Student: The target is Rab11 from Hexamita inflata: MRNKSLQKILLVCAQKSGKTKLVSTYQNLDYTEYIQTIGVDFCVKTLNIKINRKLFTTKLQIWDTAGQERFQVIAQSYFRGASAAIILFNMNDADSFNSCEKYLQQIVKQCNYTPKILLLGNSFSKERQVSTDEAVYFAEQHNLMYTELTELNYENVDDVFTRLATSVLHSQLEAEQAQQNSNKYK

The starting minibinder is: MRVFEEDDELYFEDEKGKIYRLYKVAKNIFTIEENGKILSFFTLKRKKGELVLRRGGKIFVIRRR

Folding the sequences together gives this model.
């Protein structure tokens, strides 16, 4: 039997945070199906993740708002069923970082279950307006995963998504084990 | 803090001397766990022709024990 997993991953950010470059970097280096839906774009990736000696074929649906954030309306269907979310900000732009709390509140309010949330800082120059310590502090205060991208290439982007997908899958398997144990005592 | 190999398994020793097994979860990614939860991620990198593990900003050469 083949172990399969599907994860919906939201990608949210302020304008000019590097979302388009992130997504196109990940699409251009792998075979990726592009799926256009109502008002949002998908990027589909397949990863192989091993947990507890089992290999899972994990399909990621990476939901990109396709610019909806500039119009201040993000459809409810965007948030529905999300397994995880990435809040992306530009370390060279303090305004993008300052917007992260707003996006966090949207995710928490709009998702049925609080997903795994990764705060992702990218930097395409050495001239930072946001320090690593600031970003780490924010992530710790809100119980977020934190990663920085200082070089934009497929390998680094794939590592980010693989780490997030591994955390989601690991948590899902842990929850399934707990439910099975509870059912044994009923 | 160090990374070492023993009996064909990889381990991470923290600064307090606690030893964790490194689990390979993907091609270049390993985890350590505590109480059944993922504690940290390490990425396998090639540096000057040598394979190393990176955890955040720190690089660990894999030592035979």
């Amino acid at each position: 039997m083949r172990n399969k997993s599907l994860q919906k991953i939201l990608l949210v950010c302020a304008q000019k945070s590097g979302k388009t470059k992130l997504v196109s970097t990940y699409q251009n280096l792998d075979y990726t199906e592009y799926i256009q839906t109502i008002g949002v774009d998908f990027c589909v990736k397949t990863l192989n993740i091993k947990i507890n000696r089992k290999l899972f074929t994990t399909k990621l649906q990476i939901w990109d708002t396709a610019g909806q954030e500039r119009f201040q309306v993000i459809a409810q269907s965007y948030f529905r069923g999300a397994s995880a979310a990435i809040i992306l900000f530009n370390m060279n732009d303090a305004d993008s970082f300052n917007s992260c709390e707003k996006y966090l509140q949207q995710i928490v309010k709009q998702c049925n279950y609080t997903p795994k949330i990764l705060l992702l800082g990218n930097s395409f120059s050495k001239e930072r307006q946001v320090s690593t310590d600031e970003a780490v502090y924010f992530a710790e205060q809100h119980n977020l995963m934190y990663t920085e991208l200082t070089e934009l290439n497929y390998e680094n982007v794939d590592d980010v998504f693989t780490r997030l997908a591994t955390s989601v899958l690991h948590s899902q398997l842990e929850a399934e084990q707990a439910q099975q144990n509870s059912n044994k005592y009923k | 803090m160090r990374v070492f190999e023993e009996d064909d398994e990889l381990y991470f020793e923290d600064e307090k001397g606690k030893i964790y097994r490194l689990y390979k979860v993907a091609k270049n990614i390993f985890t350590i766990e505590e109480n059944g939860k993922i504690l940290s991620f390490f990425t396998l990198k090639r540096k000057k022709g040598e394979l190393v593990l990176r955890r955040g900003g720190k690089i660990f050469v894999i030592r035979r024990r």

Tutor: All structures and binding changes here are computational predictions, not observations.

Student: Does p.Ile38Ala/p.Phe42Trp improve, impair or maintain binding? Binder Ile38 rests against target Thr166 and His170, while Phe42 grazes target Arg163.

Tutor: It likely impairs binding severely, and no reliable bound arrangement emerges. Alanine may remove useful nonpolar contact, or tryptophan may be too bulky.

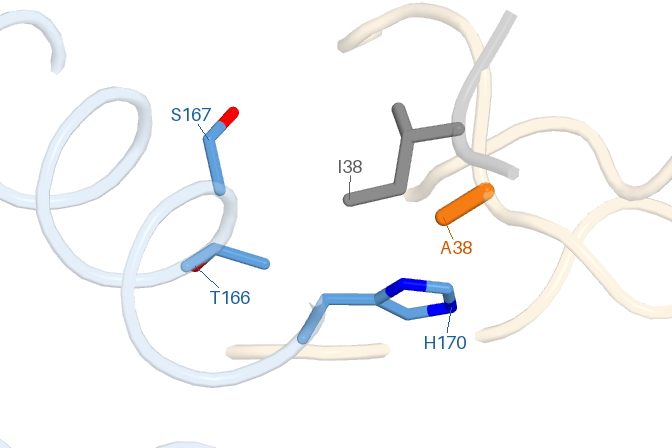
Here p.Ile38Ala is overlaid on the earlier pose, old side chain gray and new orange, with target Thr166, Ser167 and His170 blue. Only one of the repeated predictions is pictured each time, with dashes for its possible hydrogen bonds; the text counts only contacts that most of the models share.

Student: How does p.Tyr23Glu/p.Glu33Gln/p.Lys45Arg compare with the template, our best design so far? Tyr23 has no steady partner, Glu33 hydrogen-bonds to target His170, and Lys45 brushes target Glu155 and Asn156.

Tutor: It probably matches the template. Glu23 hydrogen-bonds to target Asn52's backbone, and Arg45 forms salt bridges with target Glu155 and Asp159. Gln33 nearly loses His170, so gains and losses may cancel.

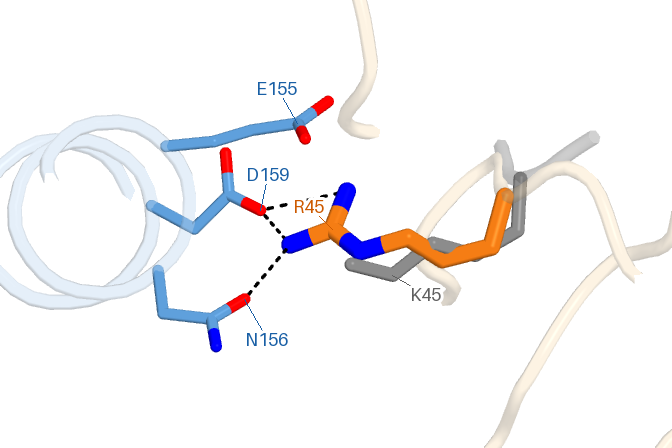
The change p.Lys45Arg appears beside target Glu155, Asn156 and Asp159.

Student: Does p.Glu6Lys/p.Val25Ala/p.Gly57Gln weaken or strengthen the grip? Only Val25 has steady contacts, touching target Thr166 and bonding backbone to backbone with target Lys50.

Tutor: Neither; the predicted grip is essentially unchanged. Ala25 loses Thr166 but keeps the backbone hydrogen bond, which may matter more. Lys6 finds no partner, and Gln57 only skims target Thr132.

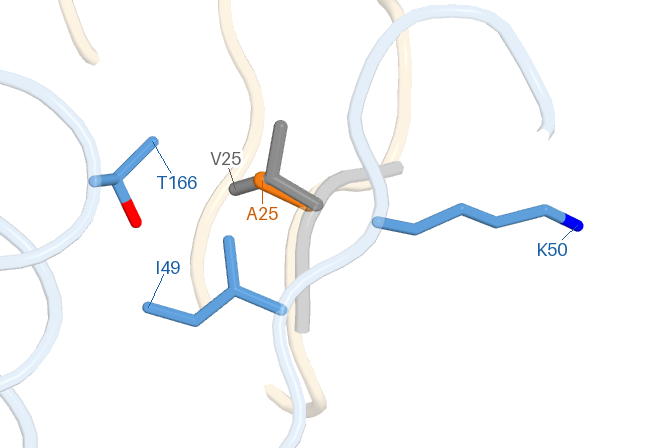
Target Ile49, Lys50 and Thr166 accompany p.Val25Ala.

Student: My budget covers only improvements. Does p.Val25Ile/p.Lys45Ala qualify? It replaces that same valine and the lysine near target Glu155 and Asn156.

Tutor: It doesn't; predicted binding plunges, with no convincing complex. Isoleucine might crowd the backbone pairing, though losing lysine's charge could also hurt.

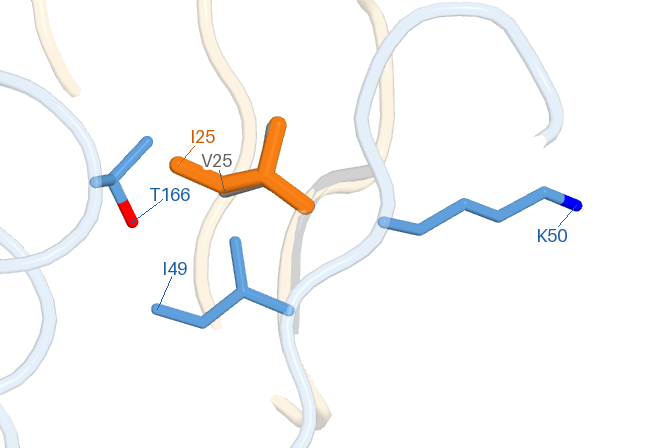
Overlaid on the earlier pose, p.Val25Ile appears with target Ile49, Lys50 and Thr166.

Student: I'm considering ordering p.Ala26Ser/p.Lys45Arg. Is it better or worse? Ala26 lightly touches target Asn48 and Thr162, and Lys45 still has only glancing contacts.

Tutor: Better; modelled binding improves, and this candidate becomes the template. Ser26 touches what alanine did, while Arg45 hydrogen-bonds to target Asn156 and pairs with target Asp159. Arginine's reach plausibly suits this acidic patch, but it brought no net gain earlier, so serine may contribute.

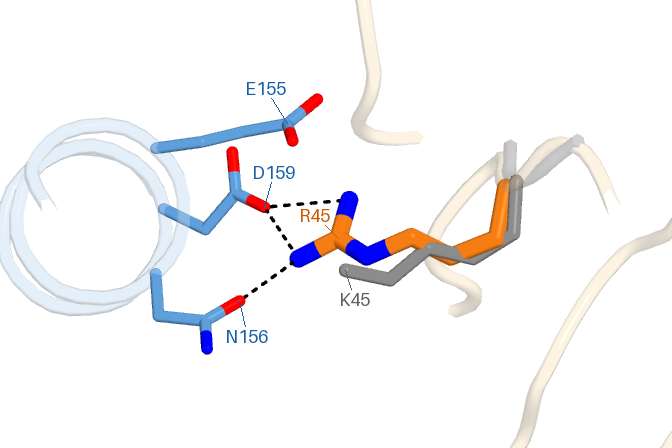
Target Glu155, Asn156 and Asp159 are drawn around p.Lys45Arg.

Student: Should I prioritize p.Val25Ala/p.Thr31Phe? Val25 leans on target Thr166, which Thr31 scarcely reaches.

Tutor: Yes; predicted binding rises, and both changes enter the template. Phe31 lies against target Thr166 and His170, while Ala25 keeps its backbone bond. The ring probably covers this helix better, perhaps using room that alanine frees.

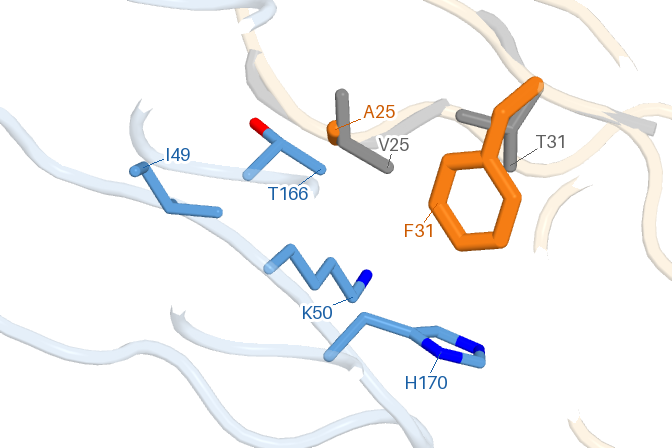
Both p.Val25Ala and p.Thr31Phe appear with target Ile49, Lys50, Thr166 and His170.

Student: What is your estimate for p.Ile29Val/p.Glu33Gln? Ile29 contacts target Asp159, Thr162 and Arg163; Glu33 bonds to target His170.

Tutor: It likely maintains binding, so the template stays. Val29 loses Arg163 but holds the other two, and Gln33 keeps the hydrogen bond. These similar side chains apparently preserve enough.

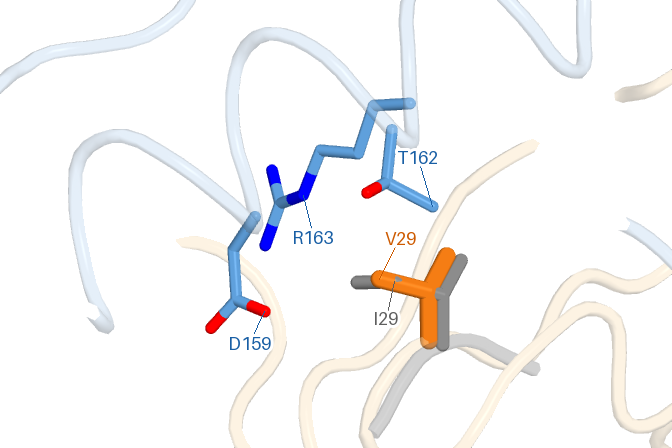
The change p.Ile29Val is shown with target Asp159, Thr162 and Arg163.

Student: How does p.Ile29Glu/p.Gly36Trp measure up? Ile29 has those same contacts, and Gly36 skims target His170 and Glu174.

Tutor: It probably falls far below the template, with no dependable placement. Glutamate may be repelled by target Asp159, or the binder's loop may not accommodate tryptophan in place of flexible glycine.

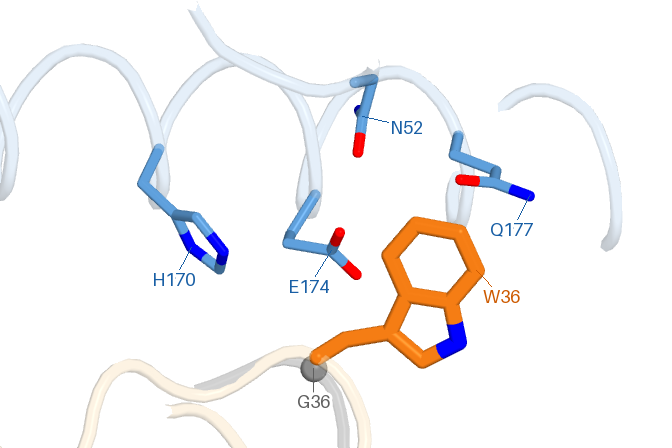
Laid onto the earlier pose, p.Gly36Trp appears with target Asn52, His170, Glu174 and Gln177.

Student: Would p.Ser26Pro/p.Phe41Tyr loosen or tighten the hold? Ser26 brushes target Asn48 and Thr162; Phe41 sits against target Arg163, Thr166 and Ser167.

Tutor: It is predicted to loosen it greatly, leaving no trustworthy contacts to inspect. Proline could distort the loop next to the backbone pairing, or tyrosine's hydroxyl could be buried without a partner.

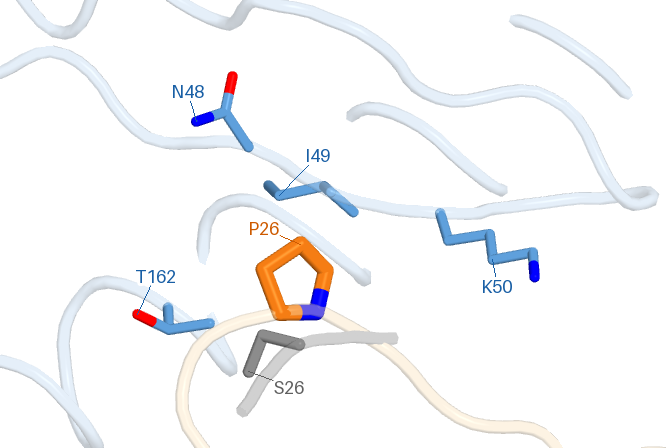
Target Asn48, Ile49, Lys50 and Thr162 frame p.Ser26Pro, superimposed on the earlier pose.

Student: Does p.Ala25Phe/p.Ser26Leu/p.Glu33His earn a place in my budget? The old residues meet the target at Lys50's backbone, lightly at Asn48 and Thr162, and at His170, respectively.

Tutor: No; expected binding drops steeply, and the candidate has no clear seat on the target. Enlarging two neighboring loop residues may cause crowding, though histidine could share the blame.

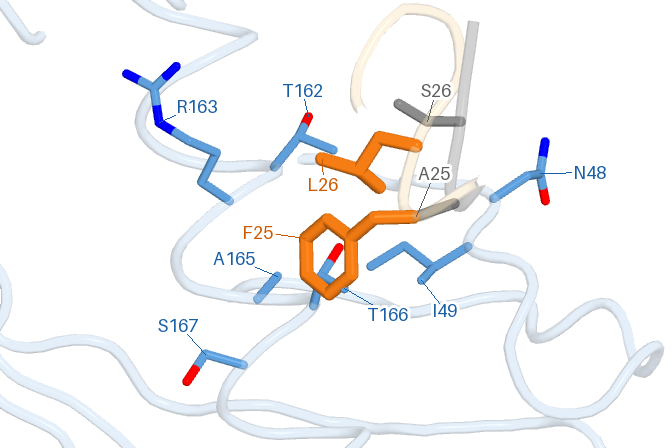
On the earlier pose, p.Ala25Phe/p.Ser26Leu appears with target Asn48, Ile49, Thr162, Arg163, Ala165, Thr166 and Ser167.

Student: Would p.Glu6Lys/p.Tyr23Glu/p.Glu33Gln bind better or worse? Glu6 and Tyr23 lack steady contacts, while Glu33 bonds to target His170.

Tutor: Better, by prediction, and it becomes the template. Glu23 hydrogen-bonds to target Asn52's backbone, Gln33 bonds to both Asn52 and His170, and Lys6 stays unengaged. Binder Glu9 also gains a salt bridge with target Arg53. Linking the target's loop and helix may help, but the same changes at 23 and 33 gave no net gain earlier, so context seems to matter.

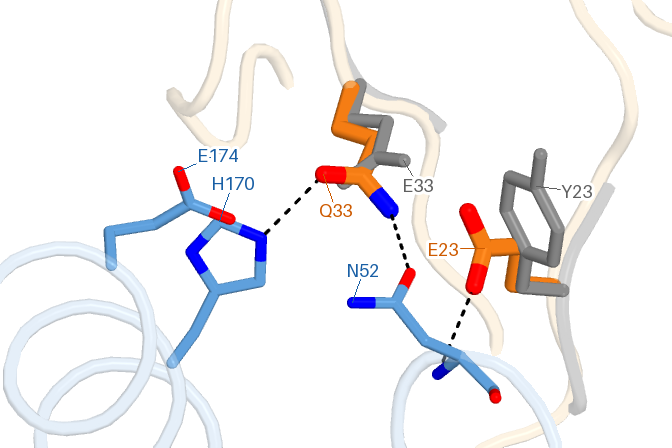
The changes p.Glu33Gln and p.Tyr23Glu appear with target Asn52, His170 and Glu174.

Student: Does p.Ile38Glu/p.Arg45Lys deserve priority? Ile38 covers target Thr166 and His170; Arg45 engages target Asn156 and Asp159.

Tutor: No; computed binding falls. Glu38 hydrogen-bonds to target Ser167 but leaves Thr166, and Lys45 keeps Asn156 without the Asp159 salt bridge. The new polar contacts apparently cannot repay those losses.

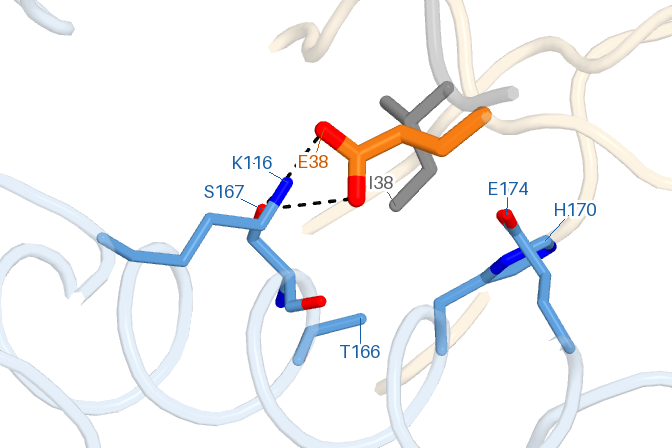
Target Lys116, Thr166, Ser167, His170 and Glu174 surround p.Ile38Glu.

Student: What would you expect from p.Glu23Ile/p.Gly36Arg/p.Phe41Tyr? Glu23 bonds to target Asn52, Gly36 grazes target His170 and Glu174, and Phe41 contacts target Met145, Arg163, Thr166 and Ser167.

Tutor: It likely impairs binding badly, yielding no credible complex. Isoleucine's side chain cannot make glutamate's hydrogen bond. Tyr41 and a large residue at 36 each accompany a second collapse, which is suggestive, although neither is tested alone.

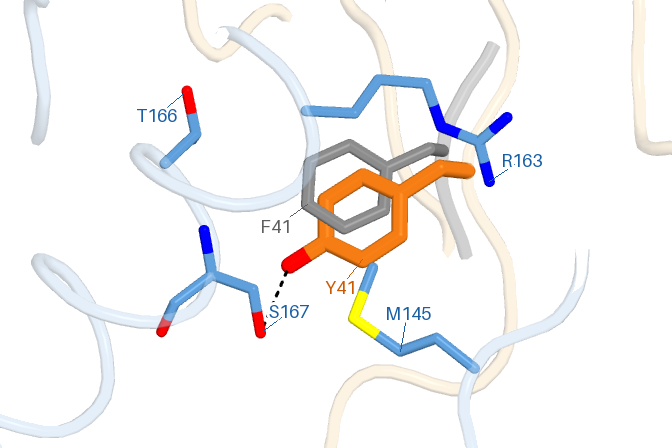
The change p.Phe41Tyr is drawn with target Met145, Arg163, Thr166 and Ser167.

Student: How does p.Glu9Asp/p.Ile29Ala fare against the template? Glu9 pairs with target Arg53, and Ile29 rests on target Asp159, Thr162 and Arg163.

Tutor: It probably underperforms. Asp9 hardly reaches Arg53, and Ala29 only grazes Asp159 and Thr162. Both side chains may simply be too short.

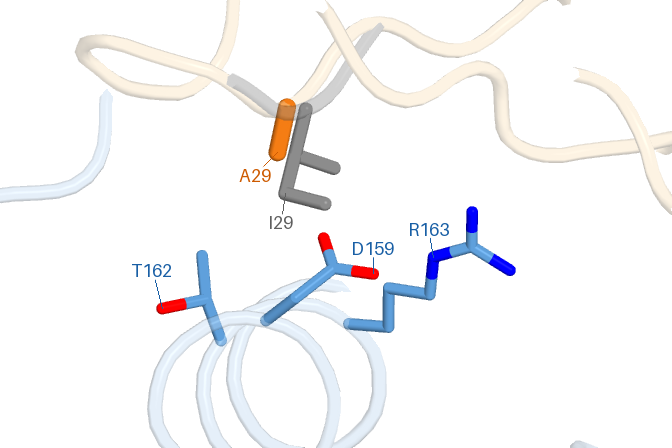
Target Asp159, Thr162 and Arg163 accompany p.Ile29Ala.

Student: Does p.Ala25Lys/p.Phe31Leu weaken or strengthen the grip? Ala25 pairs with target Lys50's backbone, and Phe31 covers target Thr166 and His170.

Tutor: It sharply weakens the predicted grip, and the binder's position becomes uncertain. Lysine may be too large for that spot, while leucine may not replace the ring's broad contact.

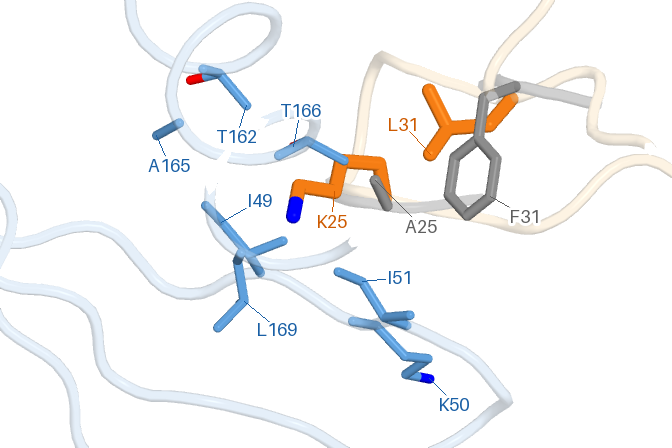
Overlaid on the earlier pose, p.Ala25Lys/p.Phe31Leu appears with target Ile49, Lys50, Ile51, Thr162, Ala165, Thr166 and Leu169.

Student: Which candidate is best overall?

Tutor: The one carrying p.Glu6Lys/p.Tyr23Glu/p.Val25Ala/p.Ala26Ser/p.Thr31Phe/p.Glu33Gln/p.Lys45Arg. It is predicted to bind far better than the start, with a confidently modelled interface.

Its sequence is: MRVFEKDDELYFEDEKGKIYRLEKASKNIFFIQENGKILSFFTLRRKKGELVLRRGGKIFVIRRR

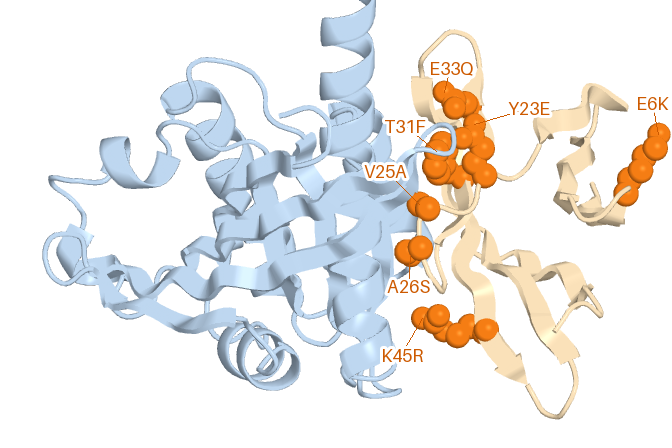
The whole final complex shows the target pale blue, the binder pale orange, and side chains differing from the start as orange spheres.

Student: What does this target want from a binder?

Tutor: The predictions favor nonpolar cover along the target helix from Asp159 to His170, supplied by binder Ile29, Phe31, Ile38 and Phe41, with valine tolerated at 29. At one edge, they favor binder Arg45 and Asn28 engaging the acidic patch around target Asp159, with binder Thr43 bonding to target Arg163. At the other, they favor a small residue at 25 pairing with target Lys50's backbone, hydrogen bonds from binder Glu23 and Gln33 to target Asn52, and binder Glu9 reaching target Arg53.

Because the changes come in groups, individual warnings are inferences. The predictions argue against anything larger than valine at binder position 25, proline or leucine at 26, bulk at 36, tyrosine at 41, and alanine or glutamate at 29 or 38.